The binder covered a face of the ribonuclease P protein component from Betaproteobacteria that is formed by several strands, their adjoining loops and part of a helix. This surface combines exposed hydrophobic side chains with many arginines and lysines. All structures and binding effects described here were predicted by computation, and none was measured.

Target sequence: MISSKLPRESRLCGAANYTGRFAAKIRSGHFILLSRENSASIGRIGVSLSKKHIPLAVVRNRVRRQVKELFRTSDCLARSEDLVIRATKEIMKADLVAIKLELTQLWSQRKK

Starting binder sequence: GRRVRARLELESGAVVDAVLEFEASDDEEADDEAFVQLLSSVPEQLGPDTELDDELFDQINDEVVRVLAQ

A model of the two together, with the target as the first chain:
């Protein structure tokens, strides 16, 4: 009945049978969230940031951790979906507080 | 439609050389379509077991930015 919570996030890395296309998208100020159903019985997440948009590695790493935390603390692992979060605009170190809120809001728009 | 060529060179030395072709109505749609097509080209050209790590995801995003900037 209650599946135990999955102990850690899934990465989209090495996904077998990576076929099909991302059909659903939700856009925010700095990101787009892409999703599709998968056949893997577990949710998977990819984070695509741009070194051209986000040249500082500390900023990229902070954004990745924020996304993976949202993924890990949500019901995404149980939904058999592949998700990709893609940065589409410049993000500076000073933006990180606002980015956390933006990601949280983007994630909440992703409903079933 | 719009047609651009994109190229990824993975750390393994494997290469994806893709032609992206889309009917985008504005720059945001073109950007989204190019990203999805390039991302999909990796398993299509190199096989479904090809590893998609953080670096490759970032390379895909950067290549889309490059090709759509002209």
């Amino acid at each position: 009945m209650i599946s135990s919570k999955l102990p850690r996030e899934s990465r989209l890395c090495g996904a077998a049978n990576y076929t099909g296309r991302f059909a659903a998208k939700i856009r925010s100020g700095h990101f787009i969230l892409l999703s599709r159903e998968n056949s893997a019985s577990i949710g998977r997440i990819g984070v695509s940031l741009s070194k051209k948009h986000i040249p500082l590695a500390v900023v990229r790493n902070r954004v990745r951790r924020q996304v993976k935390e949202l993924f890990r603390t949500s019901d995404c692992l149980a939904r058999s979906e592949d998700l990709v979060i893609r940065a589409t605009k410049e993000i500076m170190k000073a933006d990180l507080v606002a980015i956390k809120l933006e990601l949280t809001q983007l994630w909440s728009q992703r409903k079933k | 439609g719009r047609r651009v060529r994109a190229r990824l060179e993975l750390e393994s030395g494997a290469v994806v050389d893709a032609v992206l072709e889309f009917e985008a109505s504005d720059d945001e749609e073109a950007d989204d379509e190019a990203f999805v097509q390039l991302l999909s080209s990796v398993p299509e050209q190199l096989g479904p077991d090809t590893e998609l790590d953080d670096e490759l995801f970032d390379q895909i995003n950067d290549e889309v930015v490059r090709v759509l900037a002209q």

The 70-residue minibinder met the target mainly through two helices and the loop between them. Each step was compared with the parent, the best design up to that point. Mutations always refer to the binder.

## Step 1: D58S

D58S, in the second helix, scored far below the parent. Asp58 had formed a salt bridge with target Arg64, packed against target Leu49 and hydrogen-bonded to its backbone. The variant could not be placed on the target with confidence, plausibly because serine lacks the charge and reach for these interactions.

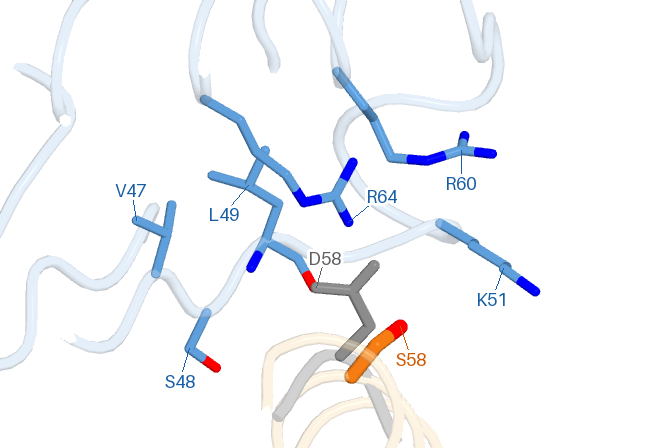
D58S is overlaid on the parent's pose near target Leu49 and Arg64, with the old side chain gray, the new one orange and target residues blue. Only one of the repeated predictions is pictured each time, with dashes for its possible hydrogen bonds; the discussion ignores those that don't recur across predictions.

## Step 2: S40G

S40G brought a large predicted loss. Ser40, in the first helix, had only grazed target Arg21, so its contacts hardly explain why the variant had no reliable binding mode. Glycine's flexibility may have destabilized the helix.

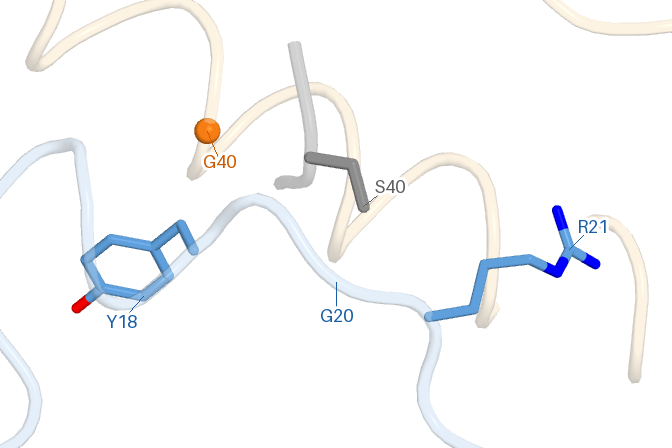
S40G is shown near target Tyr18, Gly20 and Arg21.

## Step 3: F35I

F35I was expected to hurt binding severely. From the first helix, Phe35 had lain against target Leu34, Ser48, Val84 and Arg86, whereas the variant's placement was uncertain. Isoleucine is also hydrophobic, but its smaller, branched side chain probably could not cover this patch as the flat ring did.

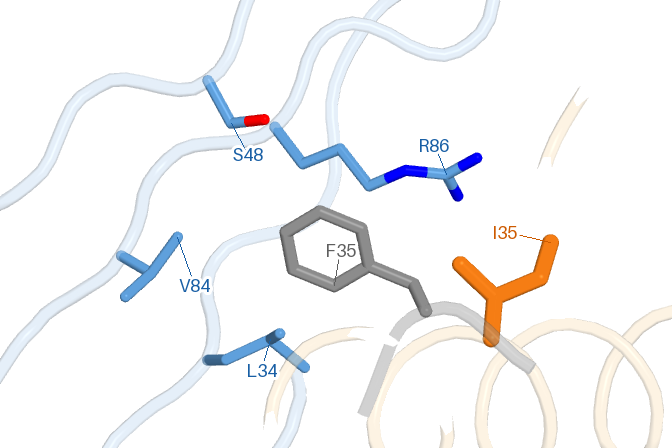
D58S aside, this view shows F35I overlaid on the parent's pose beside target Leu34, Ser48, Val84 and Arg86.

## Step 4: E44R and D54E

Together, E44R and D54E scored about level with the parent and were not kept. Position 44, in the first helix, made no persistent target contact with either side chain. In the second helix, Glu54 preserved the salt bridges that Asp54 had made with target Arg64 and Lys68, though it no longer packed against Arg64. The retained charge pairing was consistent with the neutral result.

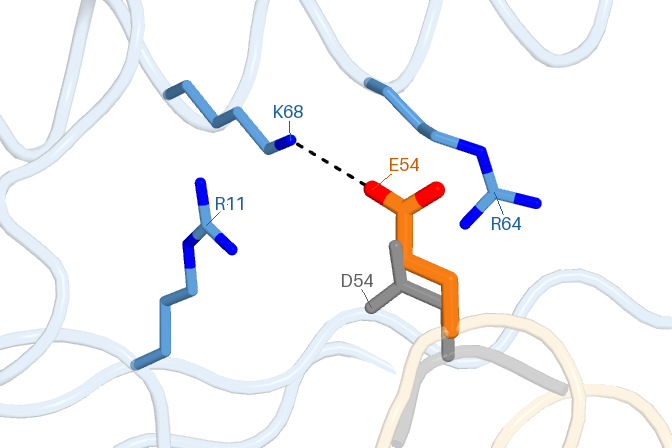
D54E is shown with target Arg11, Arg64 and Lys68.

## Step 5: D31E and P43F

The first-helix pair D31E and P43F gave a predicted gain and became the parent. Glu31 maintained the salt bridge to target Arg86. Pro43 had rested on target Tyr18, while Phe43 reached target Leu12, Cys13 and Phe22. Binder Asp32 lost its salt bridge to target Lys25. Added hydrophobic burial or the removal of a helical proline may have helped, but the two mutations' contributions were not separated.

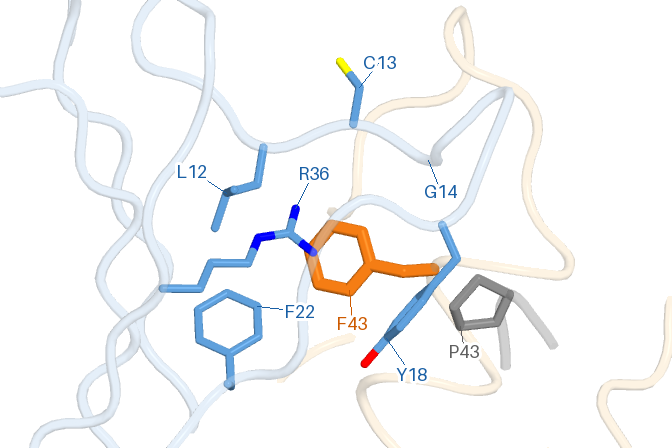
P43F is shown among target Leu12, Cys13, Tyr18 and Phe22.

## Step 6: D54E

Made alone on the new parent, D54E scored below it. Glu54 still packed and paired with target Arg64 but lost the bridge to target Lys68, while binder Glu51 gained one to target Arg11. In step 4, glutamate had held both of its partners with no net predicted loss, so the longer acid's fit appeared to depend on the rest of the design.

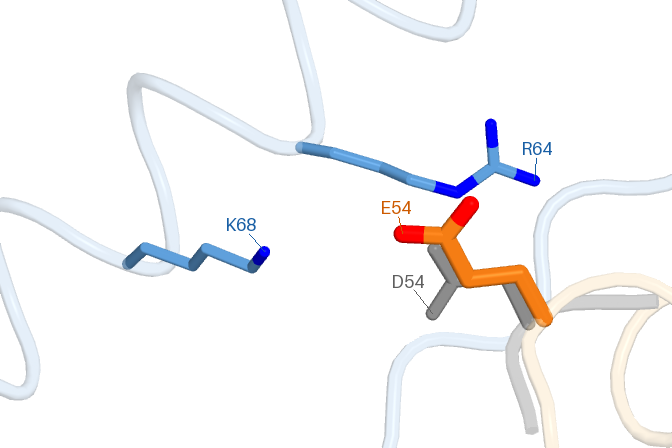
D54E is shown beside target Arg64 and Lys68.

## Step 7: E28Y

A predicted loss followed E28Y, in the first helix. Glu28 had packed against target Arg27 and formed a salt bridge with it, whereas Tyr28 found no lasting partner. The neutral ring apparently offered nothing to replace the charge attraction.

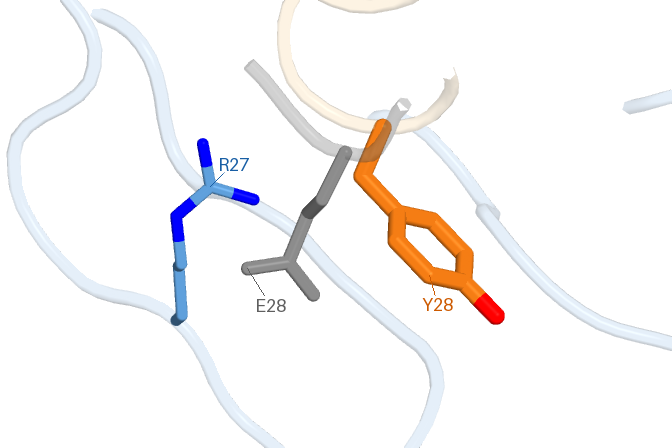
E28Y is shown next to target Arg27.

## Step 8: D32Y

D32Y, a turn further along that helix, was also expected to hurt. Asp32 had paired with target Arg27 and touched target Ile32. Tyr32 packed against target Lys25, Ile32 and Leu34 but gave up the salt bridge. Elsewhere, binder Leu39, Glu51 and Leu52 gained contacts with target Val84, Arg11 and Leu12, respectively. The acid seemed to be worth more than the extra packing.

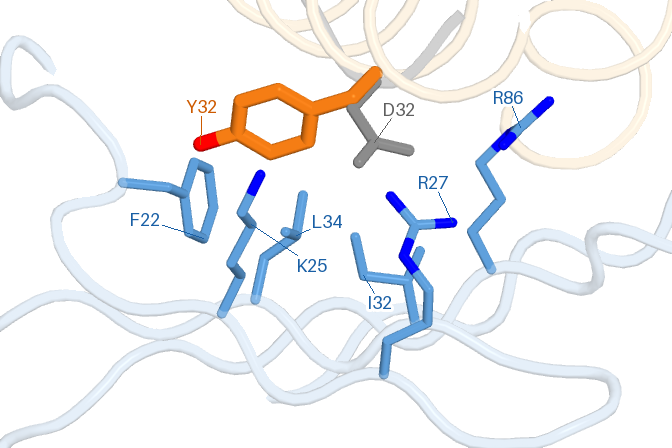
D32Y is shown with target Lys25, Arg27, Ile32 and Leu34.

## Step 9: P48D

P48D, in the connecting loop, scored above the parent and was carried forward. Pro48 had simply rested against target Ala16. Asp48 formed a salt bridge with target Arg36, hydrogen bonds with target Thr19 and Ser39, and a backbone hydrogen bond with target Arg44. Binder Asp32 also came to touch target Thr88. Unlike proline, aspartate offers a negative charge and a backbone NH, which likely suited this polar, basic region.

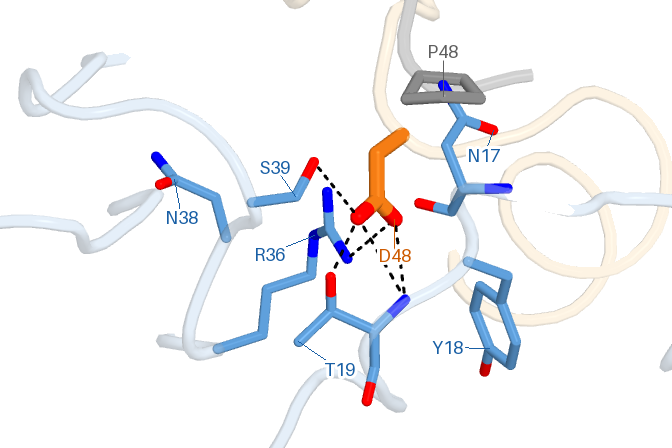
P48D is shown near target Thr19, Arg36 and Ser39, with the earlier binder overlaid on the new pose.

## Step 10: L52M and V65D

Combining L52M with V65D produced a predicted loss. Leu52, in the loop, had packed against target Arg44, Ile45 and Asp82. Met52 instead lay against target Leu12, with a hydrogen bond between their backbones. In the second helix, Asp65 formed a salt bridge with target Lys52, which Val65 had only brushed.

The binder shifted, bringing its Leu39 onto target Val84 and its Phe43 onto target Leu12 and Cys13. However, binder Asp48 lost target Thr19 and Arg36, and binder Asp32 lost target Thr88. The disrupted loop contacts may have outweighed the additions.

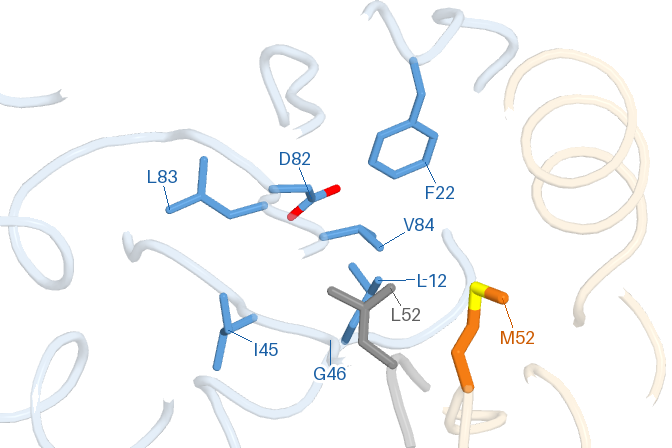
L52M is shown with target Leu12, Ile45 and Asp82.

## Step 11: L52M and N61D

L52M with N61D scored far below the parent. Met52 again moved to target Leu12. In the second helix, Asn61 had hydrogen-bonded to target Ser48 and Arg86 and packed against target Ser50. Asp61 kept these partners, now with a salt bridge to Arg86.

The pose shifted here too. Binder Phe35, Asp48 and Thr50 gained contacts, while binder Ser40 lost target Arg21 and Phe22, and binder Asp32 lost target Thr88. A new charge pair thus did not ensure a better design, although the loss could not be assigned to either mutation alone.

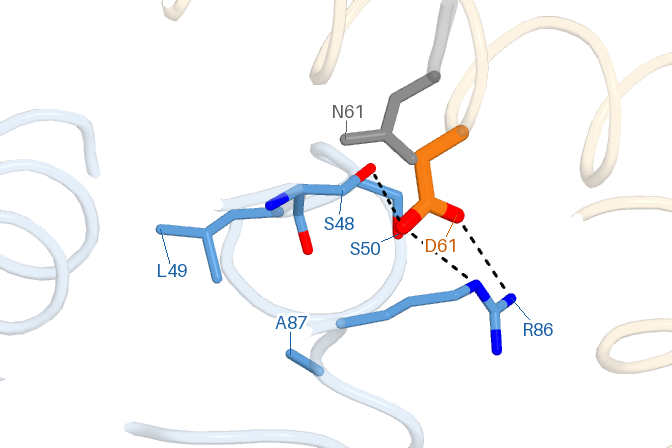
N61D is shown beside target Ser48, Ser50 and Arg86.

## Step 12: S40G

On the current parent, S40G was again expected to hurt greatly. Ser40 now packed against target Arg21 and hydrogen-bonded to the backbone of target Phe22, while Gly40 held no stable contact. As the binder shifted, its Asp32 lost target Ile32 and Thr88, and its Glu44 lost a salt bridge to target Arg21, though binder Phe35 and Asp48 gained some packing. Since glycine fared poorly whether serine made substantial contacts or not, a less stable helix was a plausible common cause.

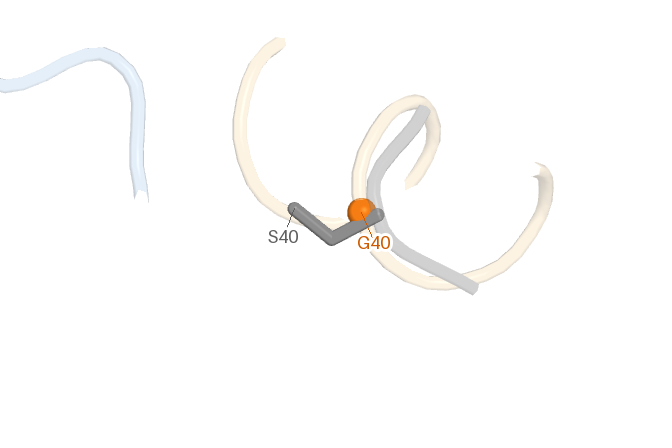
S40G is shown with the earlier binder overlaid on the new pose and no target residue near enough to draw.

## Step 13: L52M

By itself, L52M scored below the parent. Met52 left leucine's site against target Arg44, Ile45 and Asp82 and made only glancing contact with target Leu12. Binder Asp48 lost its hydrogen bond to target Thr19, and binder Asp32 its contact with target Thr88. Methionine had left this site in the paired steps too, suggesting that leucine's compact, branched shape seated the loop better.

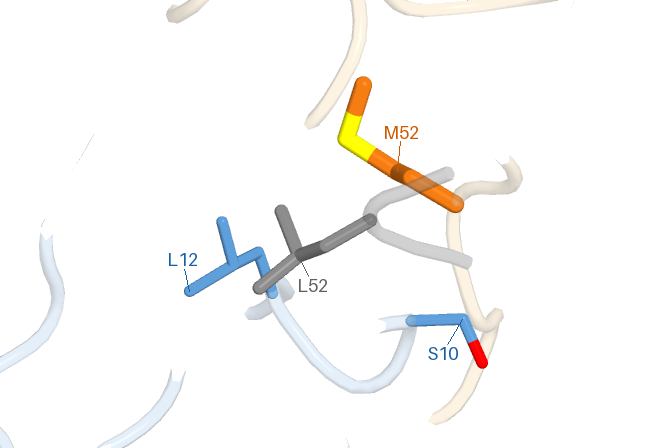
L52M is shown near target Ser10 and Leu12, with the earlier binder overlaid on the new pose.

## Step 14: F43L

F43L yielded a predicted gain and became the parent. Phe43 had by now been packing against target Phe22 and Arg36, and Leu43 kept only Phe22. Binder Phe35 regained target Val84, and binder Asp54 regained its salt bridge to target Lys68. Meanwhile, binder Ser40 lost target Arg21 and Phe22, and binder Asp32 lost target Thr88. The smaller side chain may have let both helices settle better, as its own contacts did not explain the gain.

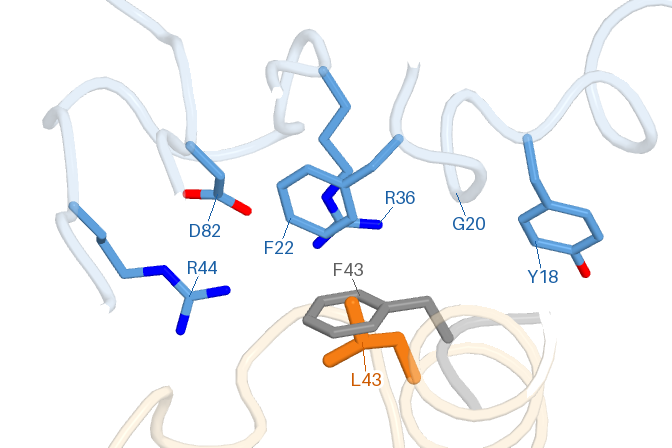
F43L is shown with target Phe22 and Arg36.

## Step 15: L52Y

L52Y led to a large predicted loss. Leu52 had been nestled against target Arg44 and Asp82, and with tyrosine no dependable pose emerged. Together with the methionine result, this suggested a site selective for shape, which a bulky, rigid ring fitted poorly.

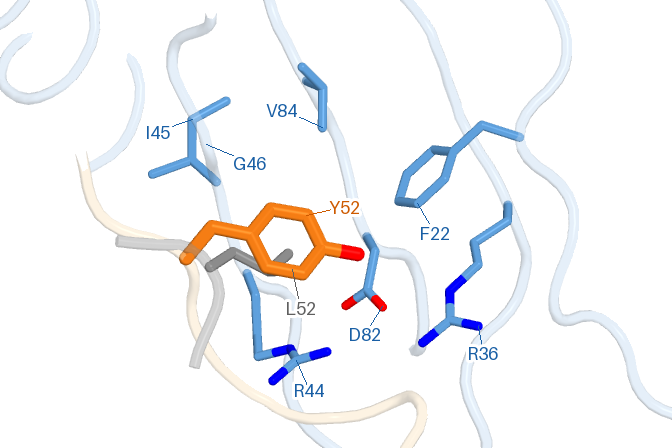
L52Y is overlaid on the parent's pose near target Arg44, Ile45 and Asp82.

## Step 16: D32W

D32W scored far below the parent. Asp32 had formed salt bridges with target Arg27 and Arg86, while the tryptophan variant could not be confidently positioned. Like tyrosine in step 8, tryptophan put a large neutral ring in place of an acid that probably mattered for its charge.

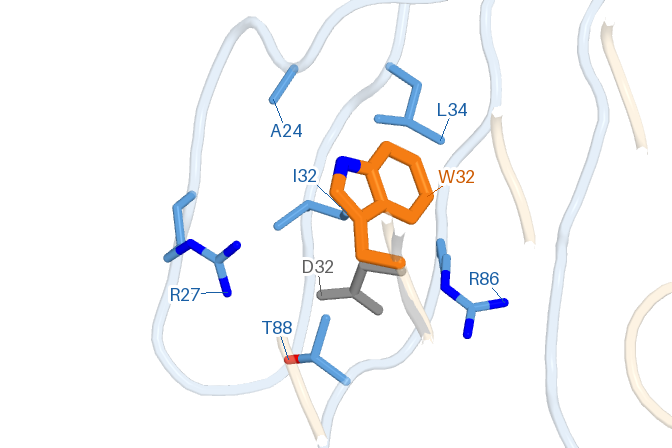
D32W is overlaid on the parent's pose among target Arg27, Ile32, Leu34 and Arg86.

## The final design and the target's preferences

The best design came from step 14 and differed from the start by D31E, P43L and P48D. It scored far above the starting binder, and its interface was predicted with confidence.

Final binder sequence: GRRVRARLELESGAVVDAVLEFEASDDEEAEDEAFVQLLSSVLEQLGDDTELDDELFDQINDEVVRVLAQ

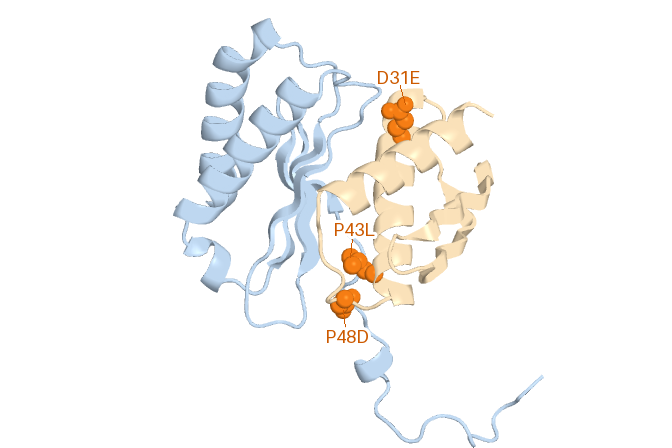
The final complex is shown with the target pale blue, the binder pale orange and side chains that differ from the start as orange spheres.

The predictions favored a hydrophobic center surrounded by acids. Binder Phe35 and Phe57 covered the target's strands around Ser48 and Val84, and binder Val36, Leu39 and Leu43 gathered on target Phe22. Among the residues compared, phenylalanine was preferred at binder position 35 and leucine at 43 and 52. Binder Asn61 supplied hydrogen bonds to target Ser48 and Arg86.

Around this center, the predictions favored aspartate at binder position 32 for target Arg27 and Arg86, at 48 for target Arg36, at 54 for target Arg64 and Lys68, and at 58 for target Arg64. Binder Glu31 ended up paired with target Lys52, and glutamate was preferred to tyrosine at binder position 28.

The predictions argued against replacing the acids at binder positions 28, 32 and 58 with the neutral residues tried, and against isoleucine at 35, glycine at 40, and methionine or tyrosine at 52. Added salt bridges and packing were no guarantee of a predicted gain when established contacts were lost along the way.